# A nanobody against glycine cleavage system H protein

The target is the lipoate-binding glycine cleavage system H protein from Lactobacillaceae.

Target sequence: MATTYFWQDELAAGQIRLGLTQEAQETLGKIKYVDLPTIGASLTTGKPFLSVEAEKAVLDLEAPLAGTIVDVHQELSDKPALLDETDHNQNWVVTVSTK

Starting nanobody, numbered sequentially along the chain: EVQLQASGGGLVQAGGSLRLSCAASGRTDSIKTVAWFRQAPGKEREFVTAIFLEIGASSYTDSVKGRFTISRDNAKNTVYLEMNSLKPEDTAVYYCATSEDNLLEDYGDPEKYDYWGQGTQVTVSS

Co-folded model of the target and the binder:
Amino acid sequence: MATTYFWQDELAAGQIRLGLTQEAQETLGKIKYVDLPTIGASLTTGKPFLSVEAEKAVLDLEAPLAGTIVDVHQELSDKPALLDETDHNQNWVVTVSTK
Amino acid sequence: EVQLQASGGGLVQAGGSLRLSCAASGRTDSIKTVAWFRQAPGKEREFVTAIFLEIGASSYTDSVKGRFTISRDNAKNTVYLEMNSLKPEDTAVYYCATSEDNLLEDYGDPEKYDYWGQGTQVTVSS
């Protein structure tokens, strides 16, 4: 089973919040820039949905599930360092509807 | 223990498209990084793109971003390189390579790859 870079929190039935795991943070180093997707975008498992510029690499990250983006952590555009925090209320990226 | 077969090259006009395939056989469950490199006549082998299979991520050299897409079909143990908007400077022999490691800091270093396929020639005419 492959290591995943995203934790998944169920906020409500069919609404999953995604953020970077501690493993992702340690592997990538500090996040310098995030190219956020837009609300309404569709995610397909295994297809890229997020681009990050980190200390160790510039990567396109694949979606861990399928669904439609219903919320985006817009503050990350100005404060990408929030992705280095441990609190899921701070290091989240998107909320996805899986219905 | 891993054999790689690169294919799909050919001759195309500038602006054209090609799809390369890198089919893996043998002990494929150990592969974590797959990359494409290319080598033009008289030049060193250079990094094009990599996919990090365990992580679910990819990276591209700047000159191919937006034009090339790396993807995978795990059921076929095959990685693809879709090349669009091809330019004469993309002319090269393209090689695929694999590593048993996640090469997040070293993906551009050919010496870090364990297995290499035969090349497939891509020629882009102006």

All structures and binding effects here are computed, so they are plausible estimates rather than measurements.

## CDR2 and the target's strand

How does predicted affinity change with F52L/S58N/S59W? It falls sharply. In the starting design, binder Phe52 rests against target Leu59, Ser58 shares a backbone hydrogen bond with target Asp60, and Ser59 bonds to the backbone of target Val58. The mutant cannot be placed reliably, perhaps because bulky tryptophan crowds this strand pairing. The starting design remains the running best.

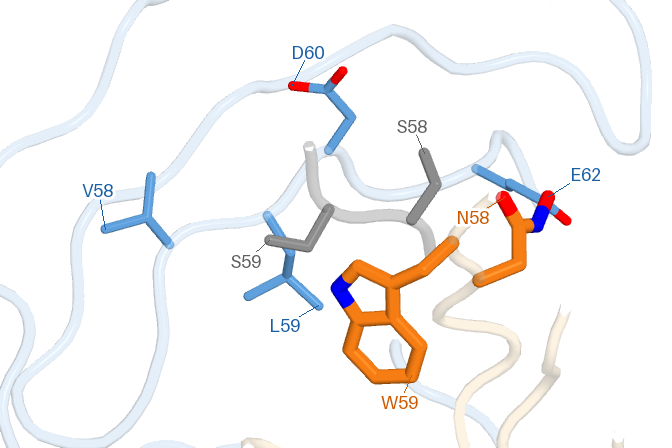
S58N and S59W near target Val58, Leu59, Asp60 and Glu62, with old side chains gray, new ones orange and target residues blue. In every panel, a dashed line is a polar contact in that particular model; the text counts only contacts that most of the models share.

Does F52D/G56E/S59L improve predicted binding? No, it is a large regression, with no dependable binding geometry. Binder Gly56 normally makes a backbone hydrogen bond with target Glu62. Glutamate there may meet a like charge, while aspartate at 52 offers little to the target's oily Leu59.

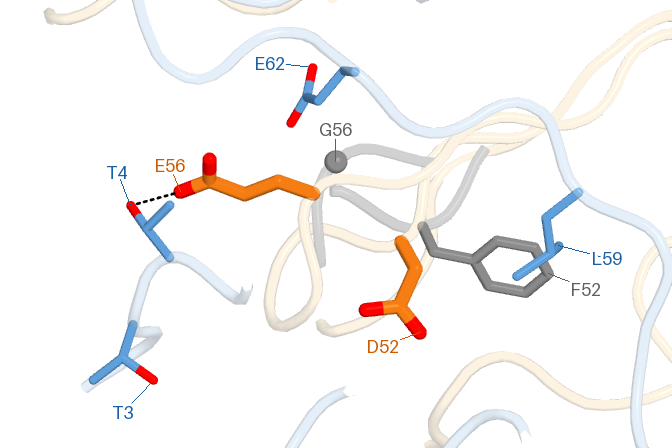
G56E and F52D with target Thr3, Thr4, Leu59 and Glu62.

Is the binder with G56S/L104K predicted to be weaker or stronger? Much weaker, and its placement becomes uncertain. Binder Leu104, in CDR3, lies against target Thr27 and Leu59. Lysine would bring a charge into this largely nonpolar contact, though the loss of Gly56 may matter too.

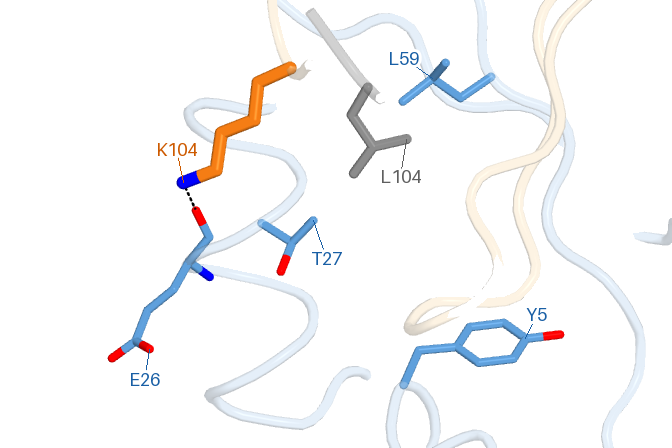
L104K with target Tyr5, Glu26, Thr27 and Leu59.

Which word fits the modelled binding of F52I/G56L/E105D, stronger or weaker? Weaker, by a wide margin, with no trustworthy complex to inspect. Binder Glu105 forms a salt bridge with target Lys56, which the shorter aspartate may struggle to reach. The other swaps remove the ring beside target Leu59 and add bulk beside Glu62.

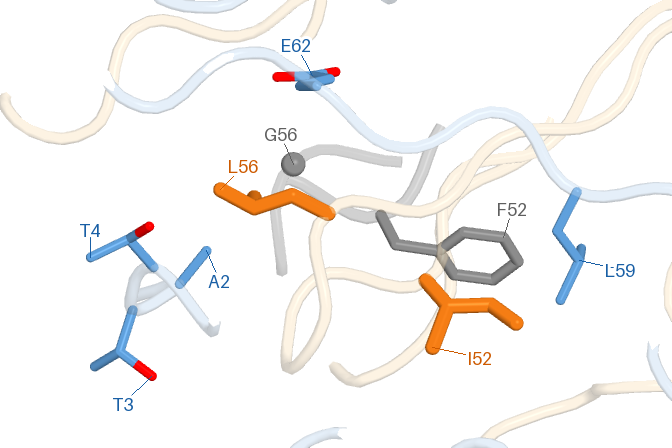
G56L and F52I with target Ala2, Thr3, Thr4, Leu59 and Glu62.

## Around target Tyr5, Ala57 and Leu59

Is I55H/Y107R predicted to outperform the running best? Yes, it does. Binder Ile55 only leans on target Tyr5, whereas histidine keeps that contact and adds a hydrogen bond to it. Binder Tyr107 grazes target Ala57, and arginine grazes both Ala57 and Lys56. The new bond is a plausible source of the gain, but neither swap is tested alone. Both carry forward in the new running best.

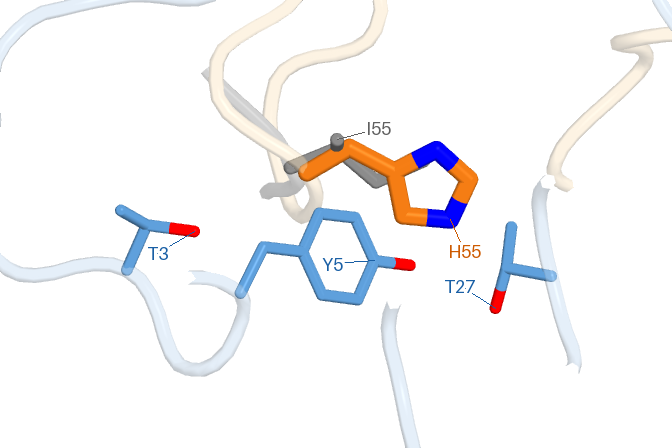
I55H with target Thr3, Tyr5 and Thr27.

Would you expect A57W/S59M to destabilise the complex? Yes, it is likely to be greatly destabilised, and no clear docking emerges. Binder Ala57 fits against target Leu59, where tryptophan probably lacks room. Methionine also replaces the small, polar serine that bonds to the backbone of target Val58.

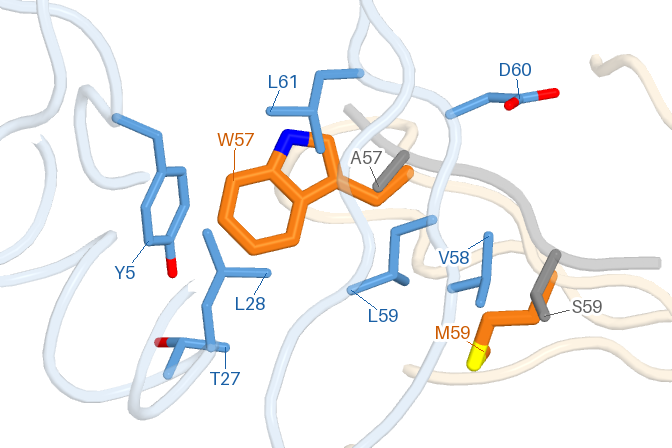
A57W and S59M with target Tyr5, Thr27, Leu28 and Val58 through Leu61.

What happens to predicted affinity with F52S/S58F/E105D? It drops steeply, and the binder's position is unresolved. Serine at 52 gives up the broad surface that meets target Leu59, phenylalanine adds bulk at the backbone pairing with Asp60, and aspartate shortens the side chain touching Lys56. Any of these could contribute.

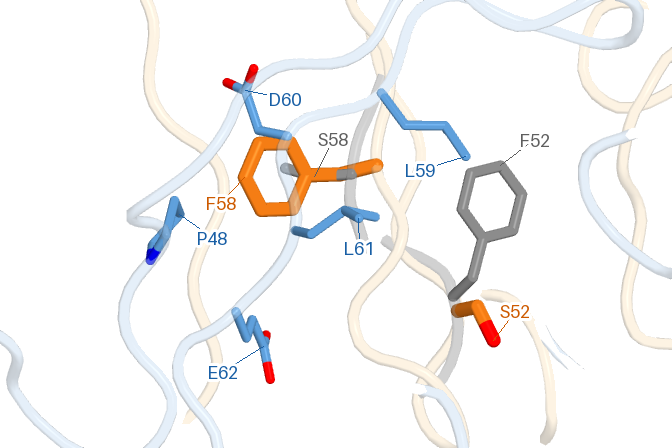
S58F and F52S, laid onto the earlier design's pose, with target Pro48 and Leu59 through Glu62.

Is F52W/L104G/R107S an improvement in computed binding? No, it is a major step back, without a credible binding mode. In the running best, binder Leu104 touches target Thr27, Ala57 and Leu59, and glycine leaves no side chain to do so. Tryptophan at 52 is still aromatic but may be too large, and serine replaces an arginine that makes only faint contact.

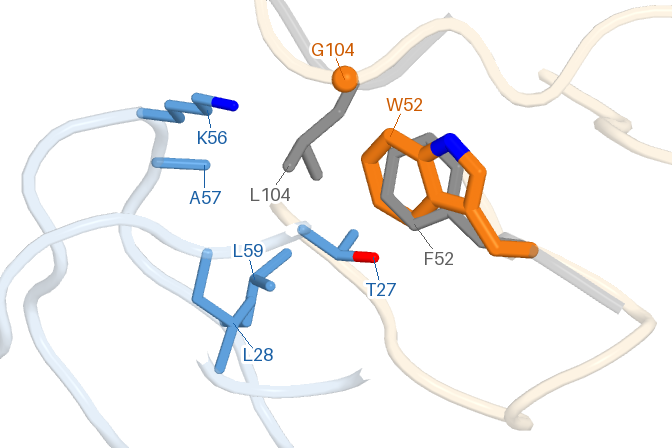
L104G and F52W, laid onto the earlier design's pose, with target Thr27, Leu28, Lys56, Ala57 and Leu59.

Weaker or stronger in prediction: the binder with F52N/G56E/L104W? Far weaker, with no settled orientation. Binder Phe52 and Leu104 both contact target Leu59, and this mutant makes one polar and the other much larger. It also puts an acid beside target Glu62 again, so the cause cannot be narrowed down.

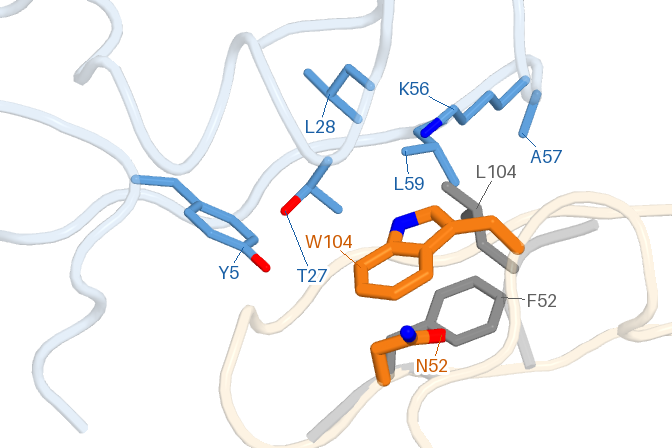
L104W and F52N, laid onto the earlier design's pose, with target Tyr5, Thr27, Leu28, Lys56, Ala57 and Leu59.

## The strand from target Lys56 to Glu62

Would you call the predicted binding of S58L/R107W stronger or weaker? Considerably weaker, and the complex is poorly defined. Binder Ser58 holds target Asp60 through its backbone, which leucine could in principle also do, and Arg107 only brushes target Lys56 and Ala57. The old contacts therefore do not explain the loss, although crowding is possible.

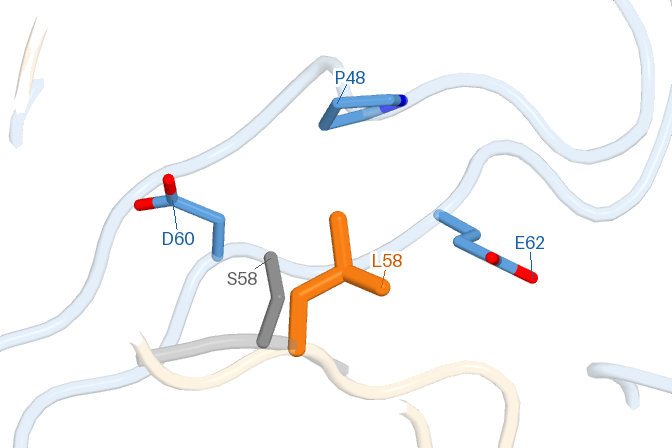
S58L with target Pro48, Asp60 and Glu62.

Does G56Q/L104F/R107P outperform the running best in modelled binding? No, it underperforms badly. Binder Gln56 keeps the backbone bond to target Glu62 and also presses against that residue, while Phe104 touches the same target residues as leucine. Pro107 has no lasting contact. Elsewhere, binder Glu54 gains a backbone bond with target Thr3 and binder Lys65 a salt bridge with Asp60, but Ser59 loses its bond to Val58.

That loss or a proline-stiffened CDR3 may contribute, though the contacts do not account for so large a fall. Added contacts need not mean better predicted binding.

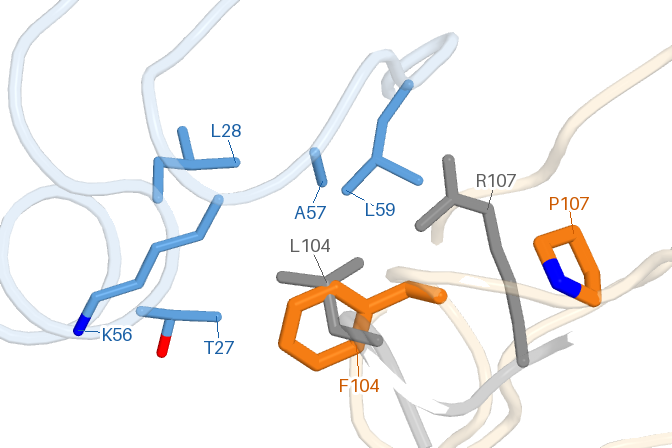
L104F and R107P with target Thr27, Leu28, Lys56, Ala57 and Leu59.

Is I51L/S58G/S59H expected to destabilise the complex? Yes, severely, leaving the docking in doubt. Binder Ile51 only skims target Glu62, but the two serines bond to Asp60 and Val58. Glycine may loosen the paired backbone, and histidine may be unable to stand in for the compact Ser59.

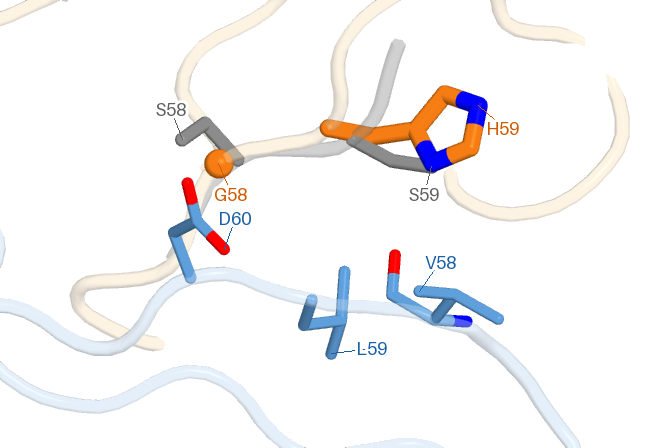
S58G and S59H with target Val58, Leu59 and Asp60.

How does predicted affinity respond to F52P/L53R/L104D? It falls a long way, and no reliable arrangement is found. Binder Leu53 has no consistent target contact, whereas Phe52 and Leu104 both cover target Leu59. Proline may distort CDR2, and burying aspartate against a nonpolar surface is generally costly.

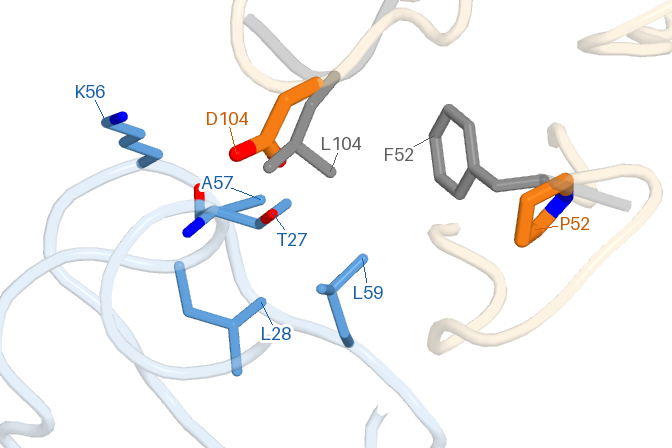
L104D and F52P, laid onto the earlier design's pose, with target Thr27, Leu28, Lys56, Ala57 and Leu59.

## Target Tyr5 and the helix at Thr27

Does H55R/G56E/S58T represent a predicted improvement? No, it is a marked regression, with an uncertain fit. Long, flexible arginine replaces the histidine ring that touches and bonds to target Tyr5. The other swaps add charge and branching where the binder's backbone pairs with target Glu62 and Asp60, and may be just as responsible.

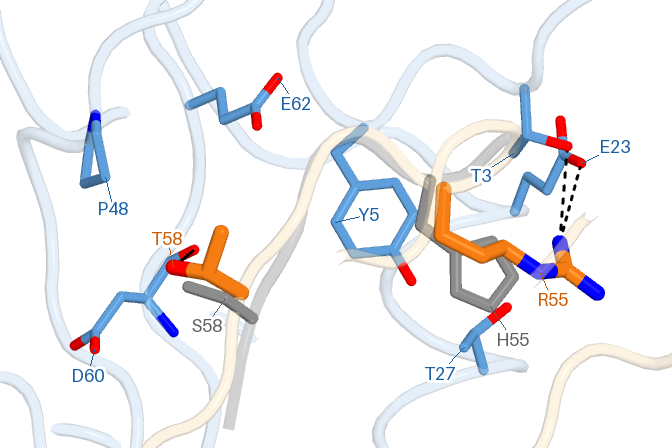
H55R and S58T with target Thr3, Tyr5, Glu23, Thr27, Pro48, Asp60 and Glu62.

Should the binder with H55I/N102L/R107K be weaker or stronger in the prediction? Stronger. Binder Ile55 still rests on target Tyr5 but gives up the hydrogen bond. Leu102 lightly touches target Thr27, where asparagine had no stable contact, and Lys107 brushes Ala57 but no longer Lys56. These small shifts do not clearly explain the gain, yet they show that the bond from position 55 is dispensable here. This mutant becomes the running best, with all three swaps.

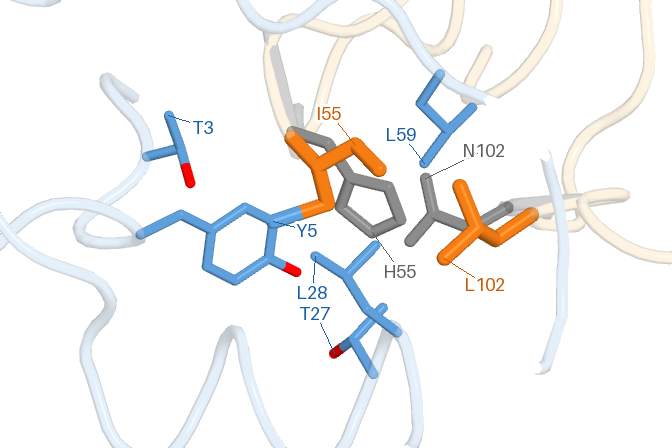
H55I and N102L with target Thr3, Tyr5, Thr27, Leu28 and Leu59.

Stronger or weaker: which describes the computed binding of I55H/L104I? Much weaker. Binder His55 touches target Tyr5 without a hydrogen bond this time. Leu104 reaches target Thr27, Lys56, Ala57 and Leu59, but isoleucine, which branches closer to the backbone, keeps only Thr27 and Leu59. Binder Glu105 also loses touch with target Lys56. A looser CDR3 hold may be costly with this set of neighbours.

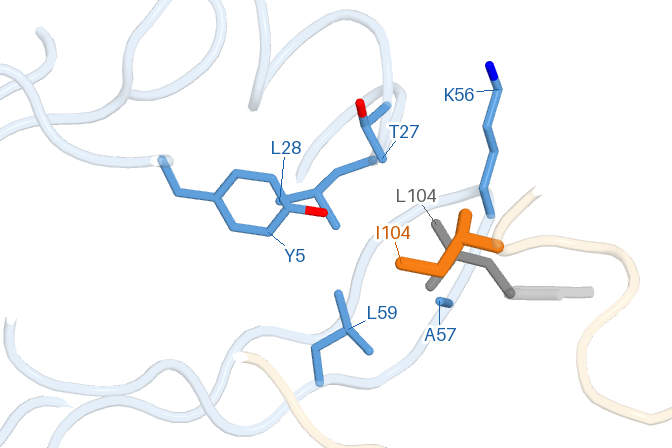
L104I with target Tyr5, Thr27, Leu28, Lys56, Ala57 and Leu59.

Is F52A/L102G/L104I expected to bind better than the running best? No, it falls far short and has no convincing placement. Alanine removes the ring against target Leu59, glycine removes the light touch on Thr27, and isoleucine reshapes a central CDR3 contact. Together they probably leave too little nonpolar surface against the target.

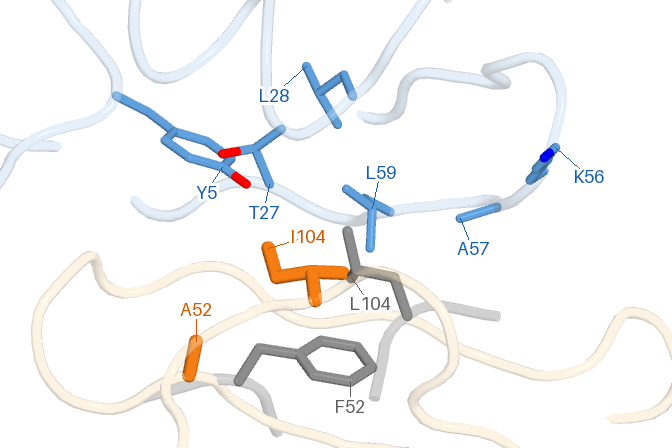
L104I and F52A, with target Tyr5, Thr27, Leu28, Lys56, Ala57 and Leu59.

Would you expect I55H/L102E/L104I to destabilise the complex? No, it is likely stabilised, and all three swaps are kept. Binder Glu102 trades leucine's faint contact with target Thr27 for a hydrogen bond to Tyr5. Where Ile55 touches only Tyr5, His55 nestles against target Thr3, Thr4, Tyr5 and Glu23 and hydrogen-bonds to Glu23. Ile104 again keeps just Thr27 and Leu59.

This mutant differs from the much poorer I55H/L104I only at position 102, so glutamate makes the difference in this background. By engaging Tyr5, it may let His55 settle toward Glu23.

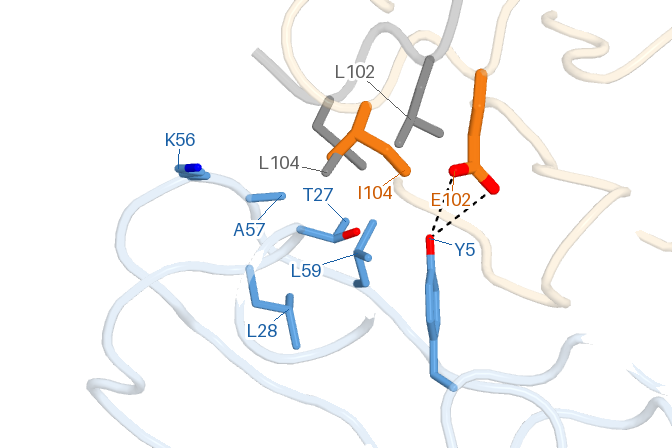
L104I and L102E with target Tyr5, Thr27, Leu28, Lys56, Ala57 and Leu59.

## What this target wants

The best design overall carries I55H/N102E/L104I/Y107K relative to the start. It is predicted to bind far better, with a confidently modelled interface.

Final sequence: EVQLQASGGGLVQAGGSLRLSCAASGRTDSIKTVAWFRQAPGKEREFVTAIFLEHGASSYTDSVKGRFTISRDNAKNTVYLEMNSLKPEDTAVYYCATSEDELIEDKGDPEKYDYWGQGTQVTVSS

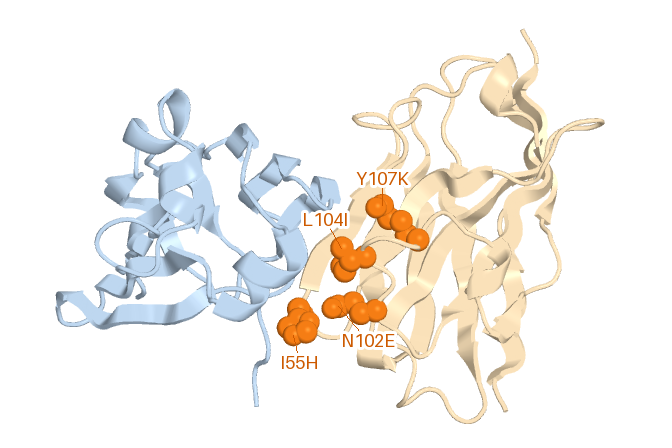
The whole final complex, with the target pale blue, the binder pale orange and side chains that differ from the start as orange spheres.

The predictions favor keeping CDR2 paired with the target's strand. Binder Gly56, Ser58 and Ser59 bond to the backbone of target Glu62, Asp60 and Val58, and framework Arg72 adds a salt bridge to Glu62. Every mutant that alters this glycine or either serine fares much worse, although always with other swaps present.

They also favor nonpolar cover for target Leu59: phenylalanine at binder position 52, a small alanine at 57, and leucine or isoleucine at 104, which also meets target Thr27. Mutants that replace Phe52, or put a charge, an aromatic ring or glycine at 104, all do poorly, again in combination.

Around target Tyr5, the favored pairing is binder His55 with Glu102, supplying hydrogen bonds to target Glu23 and Tyr5. Binder Glu54 bonds to target Thr3 nearby, and Glu105 stays against target Lys56. Position 107 is peripheral, with arginine and lysine each appearing in improved designs.

The predictions argue against crowding the strand pairing, stripping the cover from target Leu59, or judging a swap apart from its neighbours: binder His55 and Ile104 fare badly alongside Leu102 and well alongside Glu102.